The target is a protein dehydratase from Gammaproteobacteria.

Target sequence: MMTIDFKDNDALQSLVTSDFSDWSGSFTIDQQLISDFAEMTGDDMWMHVDEEKCAKESPYGCTIAHGFLILSLLPKMPNEKSLIGDISGYSFMMNYGSDRLRFSGAVTVGSTIHSRSRIKAIEVTEKNTRITLEQHVHVVGEERPALIYELTMVLM

Starting minibinder: GLEGKSKEEIIALLARNVEASKGAPAEALEDFYYDLRDIARKNGVSEEDISPVLDRHEEHIAEAEQ

Co-folded model of the target and the binder:
């Protein structure tokens, strides 16, 4: 398999695109998962855990997942093909951080979610290579994303 | 979700949540605007019937952009 060296800037730029990947595998969120996350993190706001109050007072009529739960579930929605799988020559990869995370829509209990991703930018320096991966999570069948996340990965 | 609620009950619920959201940042209000429209559509509430609630929410968005 031909690969692109992580320091080969000209070749790496061919991976940068405005086109999102195919949809990932999907994942269905149930109340037990939401309630477990609430207990684990301490974020037990009524919109996540109080089913009776949600039925009466929430515009969704049911509980919703935490935005941070949706973010944490990205590994449950794997791309069929790795977006960085063609890059080689590095010995270490780290999740560095993010400059953009938006919880752009609610995800109701019982929803099935999936994601798609694109390489938004690649910056090669003398010491490392920075890749910005833009990831969107949608409820299956919904045109608007529920989460928008730009992850900076560092290859070195 | 909203199964079992009448159209009037859904509209009243959405209107209360529009008022409760007043003061949120403009972008958050814009995200909620799309949720309101989606909720109405999925529960058989016509655009004409929900427009007063949406119009009120747009006023909140405009105020947040000031």
């Amino acid at each position: 398999m031909m690969t692109i060296d992580f320091k080969d800037n000209d070749a790496l730029q061919s991976l940068v695109t405005s086109d999102f990947s195919d949809w990932s595998g999907s994942f269905t969120i149930d109340q037990q998962l939401i309630s477990d996350f609430a207990e684990m993190t301490g974020d037990d706001m009524w919109m996540h855990v109080d089913e009776e109050k949600c039925a009466k007072e929430s515009p969704y009529g049911c509980t919703i997942a935490h935005g941070f739960l949706i973010l944490s579930l990205l590994p449950k929605m794997p791309n069929e093909k790795s977006l960085i799988g063609d890059i080689s020559g590095y010995s270490f990869m780290m999740n560095y951080g993010s400059d953009r995370l938006r919880f752009s829509g609610a995800v109701t209990v019982g929803s099935t979610i999936h994601s798609r991703s694109r390489i938004k930018a690649i910056e090669v320096t003398e010491k490392n290579t920075r890749i910005t991966l833009e990831q969107h999570v949608h409820v299956v069948g919904e045109e608007r994303p529920a989460l928008i996340y730009e992850l900076t990965m560092v290859l070195m | 979700g909203l199964e079992g609620k009448s159209k009037e009950e859904i509209i009243a619920l959405l209107a209360r949540n529009v008022e409760a959201s007043k003061g949120a940042p403009a972008e958050a209000l814009e995200d909620f605007y799309y949720d309101l429209r989606d909720i109405a559509r999925k529960n058989g509430v016509s655009e004409e019937d929900i427009s007063p609630v949406l119009d009120r929410h747009e006023e909140h968005i405009a105020e947040a952009e000031q």

Every structure and every effect on binding described here is computed, not measured.

## Trial 1: Asp31

Adding D31N to the binder should leave binding about the same. Asp31, in the binder's second helix, forms a salt bridge with the target's Arg102. Neutral Asn gives that up but hydrogen-bonds to the target's Arg144 and still touches Ser104, apparently an even trade. The starting design stays.

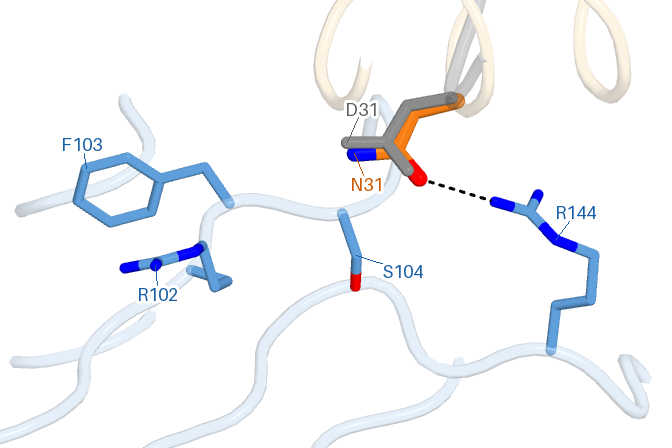
D31N near the target's Arg102, Phe103, Ser104 and Arg144, with the old side chain gray, the new one orange and target residues blue. These views use one predicted model apiece and draw its polar contacts as dashes; some don't hold up in repeat predictions, and the text doesn't count them.

## Trial 2: Arg16, Phe32 and Lys42

Together, R16A, F32A and K42V are predicted to weaken binding sharply, leaving no reliable bound structure. Before the swaps, Arg16 grazes the target's Lys56, Phe32 rests against its Pro59 and Lys42 pairs with its Glu142. Any of these could account for the loss.

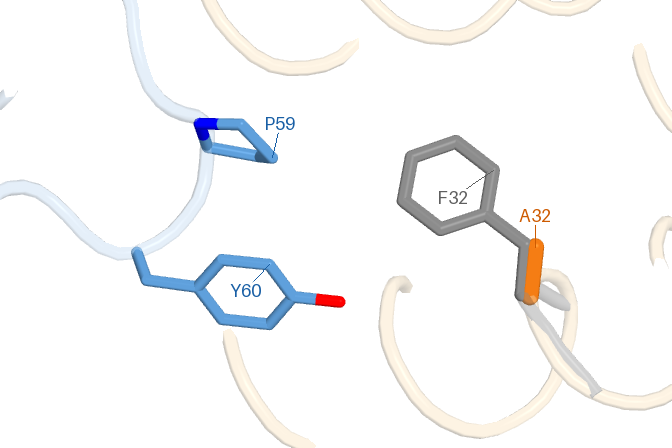
F32A laid onto the earlier design's pose, beside the target's Pro59 and Tyr60.

## Trial 3: Gly1

The thing to know about G1D is that it weakens the modelled interaction. Gly1 only brushes the target's Tyr60 loop. Asp makes a backbone hydrogen bond with Tyr60, but the binder's Leu2 loses contact with that residue, which may cost more than the bond repays.

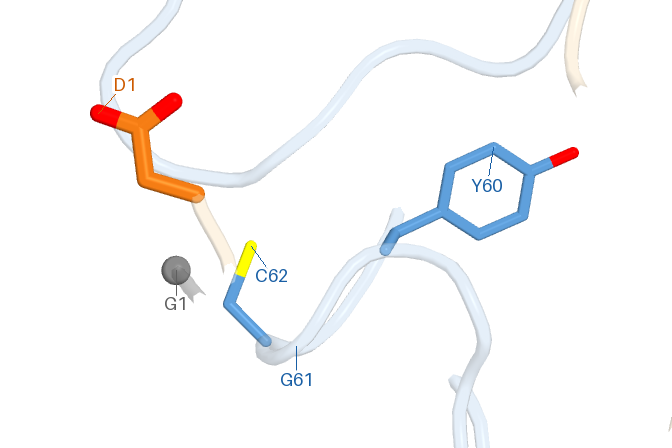
G1D beside the target's Tyr60, Gly61 and Cys62.

## Trial 4: Ile39

Were the binder to take on I39P, the expected result would be a large loss of binding. Ile39 lies against the target's Pro59 and Tyr60, while the variant has no trustworthy pose. Proline lacks a backbone NH and probably disrupts the second helix.

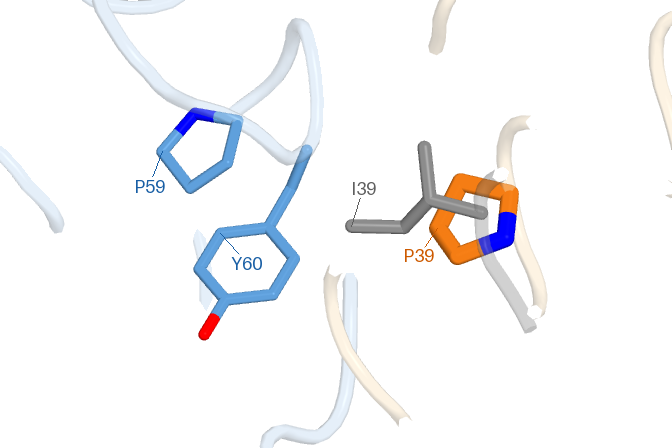
I39P next to the target's Pro59 and Tyr60.

## Trial 5: Tyr34

So here's the deal with Y34L: it is predicted to bind better, and becomes the best design so far. Like Tyr, Leu leans on the target's Arg144. That arginine now also forms a backbone hydrogen bond with the binder's Asp31 and a salt bridge with its Asp38, perhaps because the smaller side chain makes room.

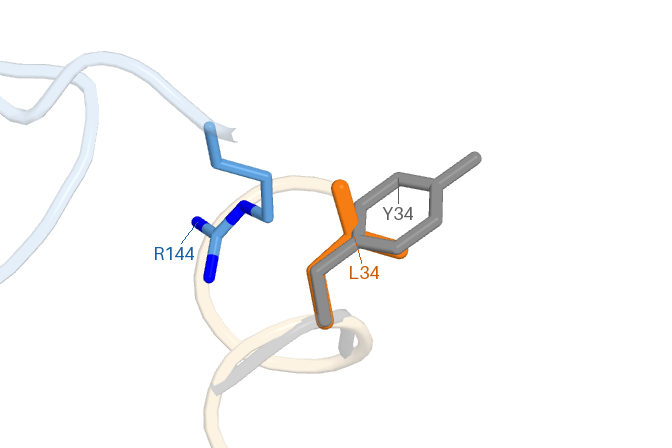
Y34L against the target's Arg144.

## Trial 6: Leu2

Adding L2F should make binding weaker. Phe touches the target's Tyr60 and Gly61 just as Leu does, but the binder's Leu13 and Ile39 both lose contact with Pro59. With these neighbors, the ring may shift the fit.

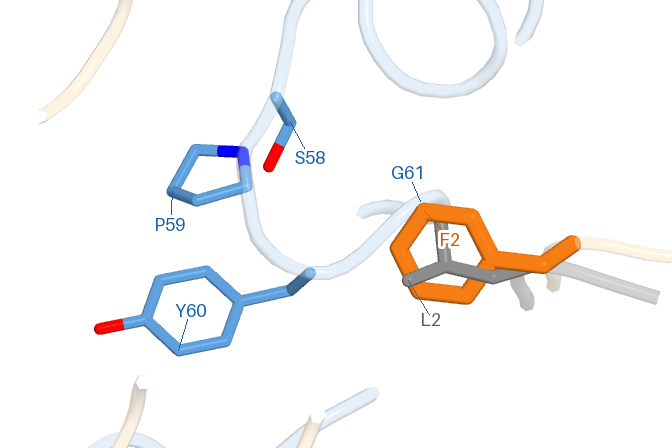
L2F alongside the target's loop from Ser58 to Gly61.

## Trial 7: Asp35

In the calculations, D35Y weakens binding severely, and no convincing complex emerges. Asp35 nestles against the target's Tyr60, hydrogen-bonds to it and forms a salt bridge with Arg144. A bulky, neutral ring likely suits neither the space nor the nearby charge.

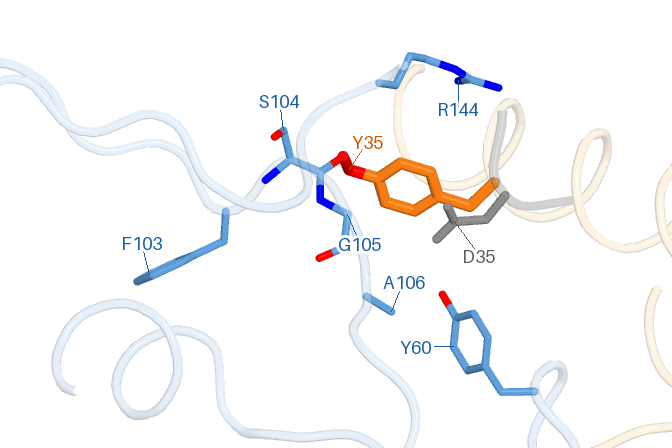
D35Y among the target's Tyr60, Phe103 to Ala106, and Arg144.

## Trial 8: Leu14

L14F leaves the predicted interaction about where it was, and is not kept. In the first helix, either side chain meets the target's Pro59. The binder's Asp35 gains a hydrogen bond to the target's Ala106 backbone while Ile39 slips off Pro59, changes that may cancel.

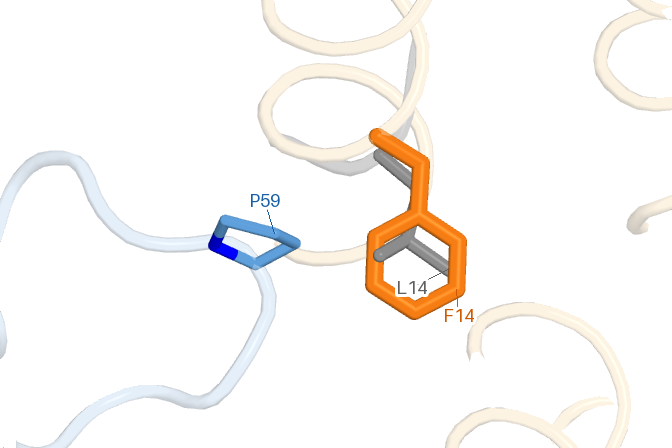
L14F beside the target's Pro59.

## Trial 9: Leu34 and Asp38

Were the binder to take on L34M and D38Y, we would expect a loss of binding. Met keeps Leu's contact with the target's Arg144. Tyr38 removes a like-charge encounter with the target's Glu142 and rests against it, but the Asp38–Arg144 and Lys42–Glu142 salt bridges both vanish, plausibly outweighing that relief.

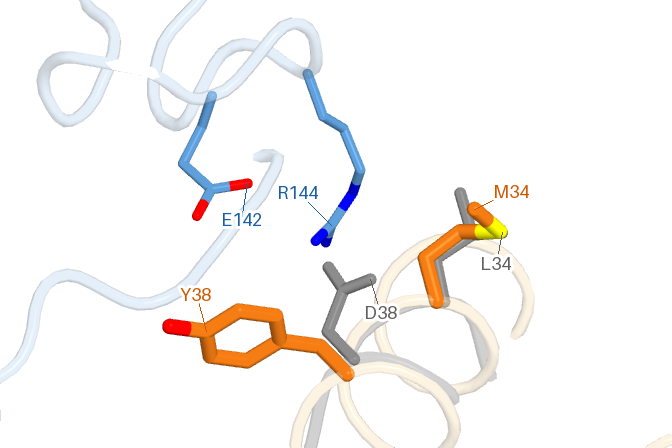
D38Y and L34M near the target's Glu142 and Arg144.

## Trial 10: Asp35 again

Here's the deal with D35Q: its modelled binding is far worse. Gln keeps the hydrogen bond to the target's Tyr60 and reaches Gly105 and the Ala106 backbone. However, the salt bridge to Arg144 goes, as does the binder's Asp31 backbone bond to that arginine. Together with D35Y, this suggests the position needs Asp's charge, its compactness or both.

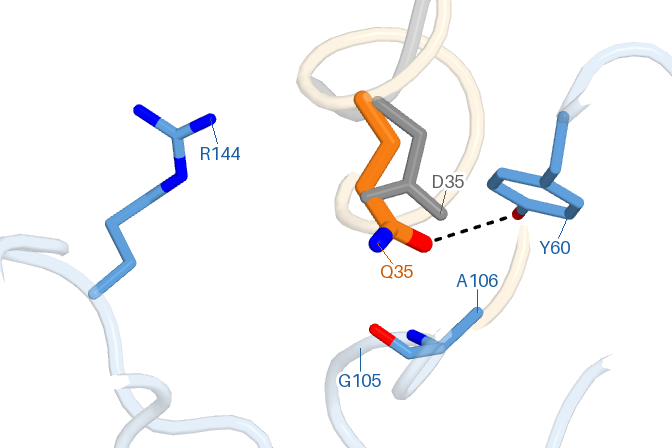
D35Q among the target's Tyr60, Gly105, Ala106 and Arg144.

## Trial 11: Leu2 and Asp31

Adding L2M and D31F should make binding tighter, so both are carried forward. Met2 touches the target's Gly61 but no longer Tyr60. Phe31 gives up Asp's bonds to Arg102 and Arg144 and lies across the target's Arg102 and Ser104, while the binder's Asp35 bonds to the Ala106 backbone. Aromatic rings often sit well against arginine, though this trial cannot separate the swaps.

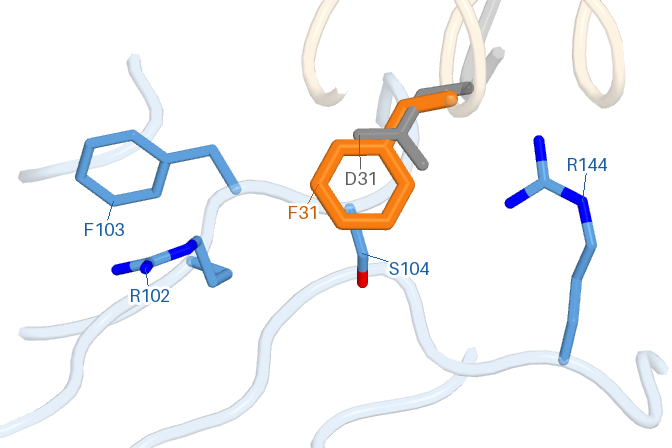
D31F by the target's Arg102, Phe103, Ser104 and Arg144.

## Trial 12: Gly1, Leu14 and Phe31

The combination of G1A, L14I and F31Y is predicted to weaken binding. Ala1 adds a backbone hydrogen bond with the target's Gly61, and Tyr31 keeps Phe's contacts. Despite some extra packing elsewhere, Ile14 lets go of the target's Pro59 and the binder's Arg41 loses a salt bridge with Glu142. No one swap can be blamed.

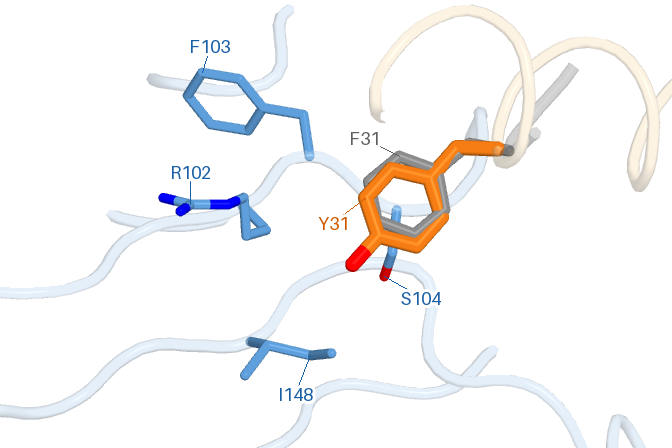
F31Y near the target's Arg102, Phe103, Ser104 and Ile148.

## Trial 13: Pro25

The thing to know about P25D is that it strengthens the computed interaction, giving a new best design so far. Neither side chain in this binder loop steadily touches the target, so contacts don't explain the gain.

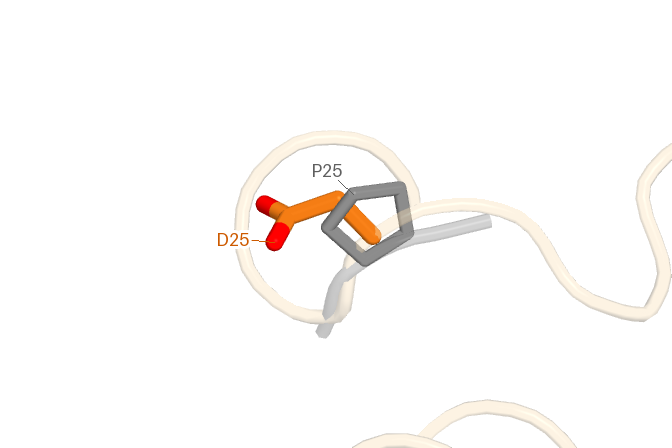
P25D, with no target residue close enough to draw.

## Trial 14: Leu14, Arg16 and Phe31

With L14N, R16S and F31I, the expected result is a large loss of binding. Polar Asn14 only skims the target's Pro59, and Ser16 loses a faint contact with Lys56. Where Phe31 spans the target's Arg102, Phe103 and Ser104, Ile reaches only Ser104. The binder's Leu13 and Glu27 also shed contacts, so thinner packing is a likely cause.

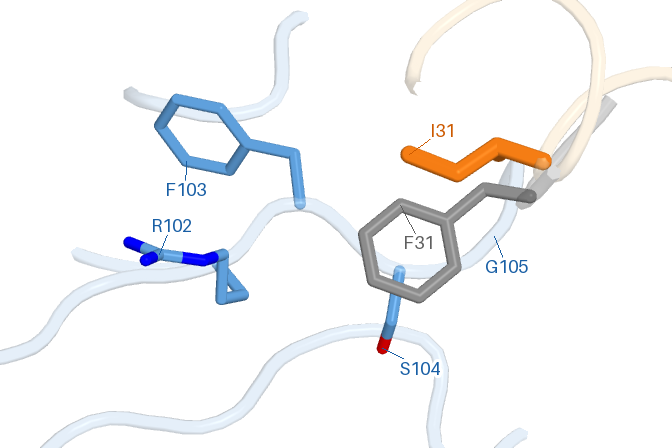
F31I beside the target's Arg102 to Gly105.

## Trial 15: Glu3 and Phe31

As for E3A with F31D, the variant is predicted to bind far worse. Position 3 has no steady target contact either way. Asp31 regains its bonds to the target's Arg102 and Arg144, but the ring's packing disappears, along with the binder's Asp35 bond to Ala106. That points to Phe31 as valuable, although E3A could contribute.

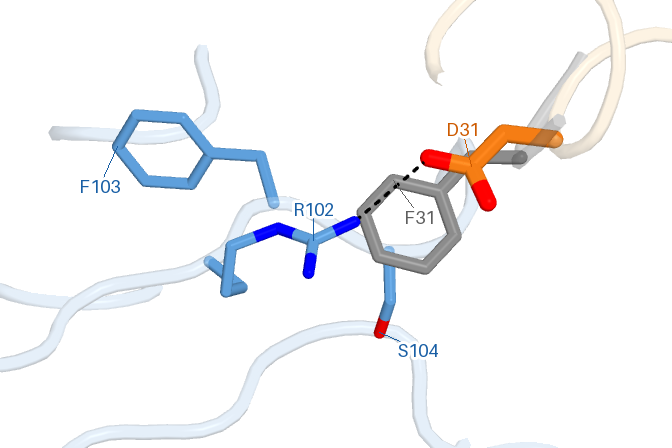
F31D beside the target's Arg102, Phe103 and Ser104.

## Trial 16: Glu27 and Lys42

Adding E27K and K42E should make binding weaker. Each reverses a charge and breaks a salt bridge. Lys27 no longer engages the target's Arg102, and Glu42 puts a negative charge beside the target's Glu142, probably repelling it.

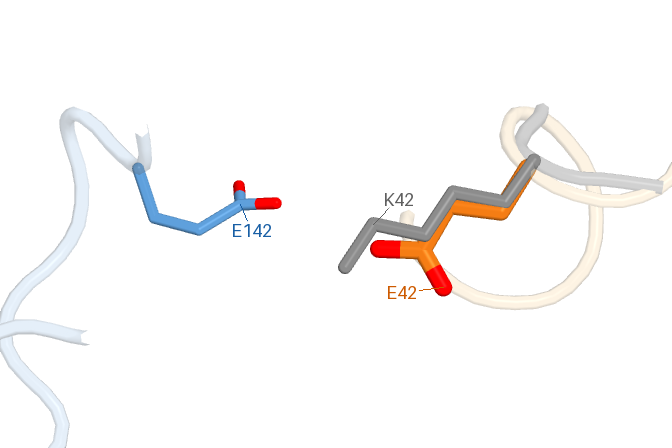
K42E near the target's Glu142.

## Trial 17: Met2, Asn17 and Ile39

In the calculations, M2F, N17H and I39V together strengthen binding, and all are kept. Phe2 extends Met's Gly61 contact across the target's Pro59 and Tyr60 and adds a backbone hydrogen bond with Gly61. His17 preserves Asn's Pro59 contact and bond to the Glu57 backbone, while Val39 keeps Tyr60 but leaves Pro59. The binder's Phe31 also gains a backbone bond to Arg144. Since Phe2 fared worse in trial 6, its value seems to depend on its surroundings.

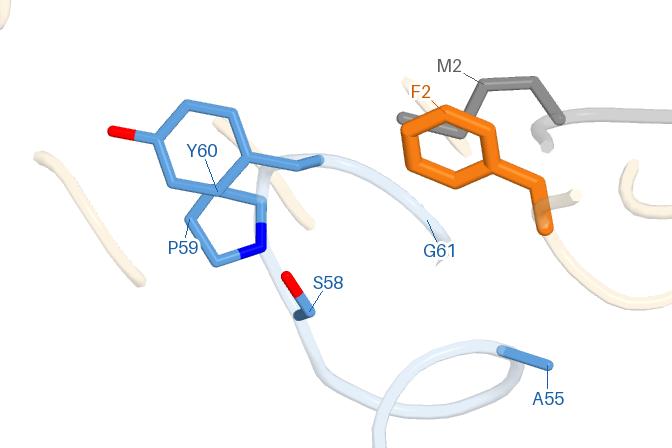
M2F by the target's Ala55 and Ser58 to Gly61.

## Trial 18: Phe32

The thing to know about F32L is that it weakens the predicted interaction, so it is dropped. Phe32 sits against the target's Pro59, whereas Leu merely grazes Tyr60. The smaller side chain probably cannot replace the contact between aromatic ring and proline.

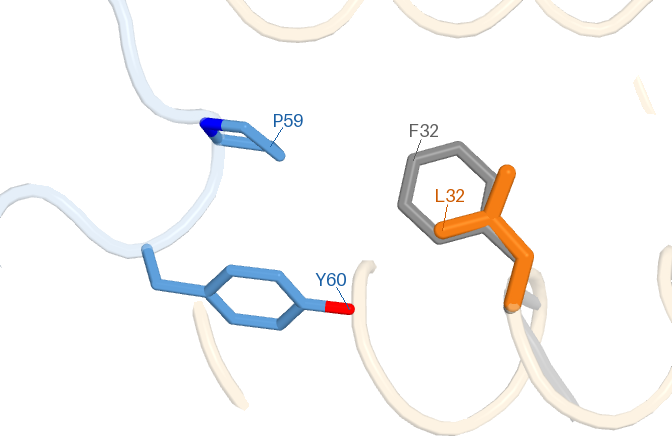
F32L near the target's Pro59 and Tyr60.

## What the target wants

The best design overall comes from trial 17. It carries L2F, N17H, P25D, D31F, Y34L and I39V, and is predicted to bind far better than the start, with a confidently modelled interface.

Final sequence: GFEGKSKEEIIALLARHVEASKGADAEALEFFYLDLRDVARKNGVSEEDISPVLDRHEEHIAEAEQ

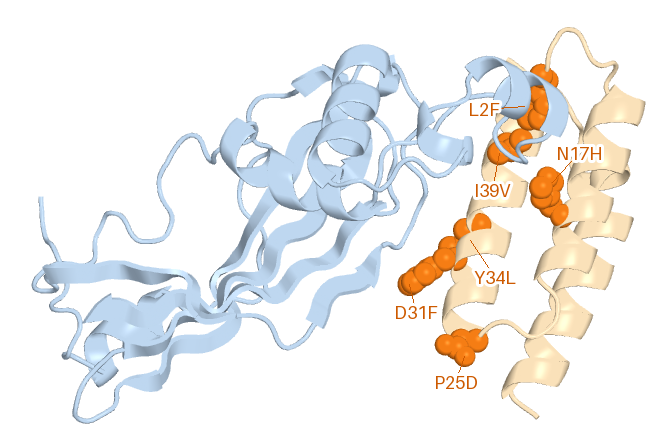
The final complex, with the target pale blue, the binder pale orange and side chains that differ from the start as orange spheres.

Around the target's Pro59–Tyr60–Gly61 loop, the predictions favor nonpolar cover from binder positions 2, 14, 32 and 39. Phe beats Leu at 32, either serves at 14, and the choice at 2 depends on context. Asn or His at 17 bonds to the nearby Glu57 backbone.

Along the binder's second helix, they favor Phe31 over the target's Arg102–Ser104 stretch and Leu rather than Tyr at 34, beside Arg144. Asp35, which links the target's Tyr60, Ala106 and Arg144, looks especially hard to replace. The preferred designs also match charges, with binder Glu27 facing Arg102, Asp38 facing Arg144, and Arg41 and Lys42 facing Glu142. Away from the interface, Asp25 helps for unclear reasons.

The predictions argue against proline at 39, larger neutral residues at 35, Asp at 1, a smaller side chain at 32 and reversing the charges at 27 and 42 together.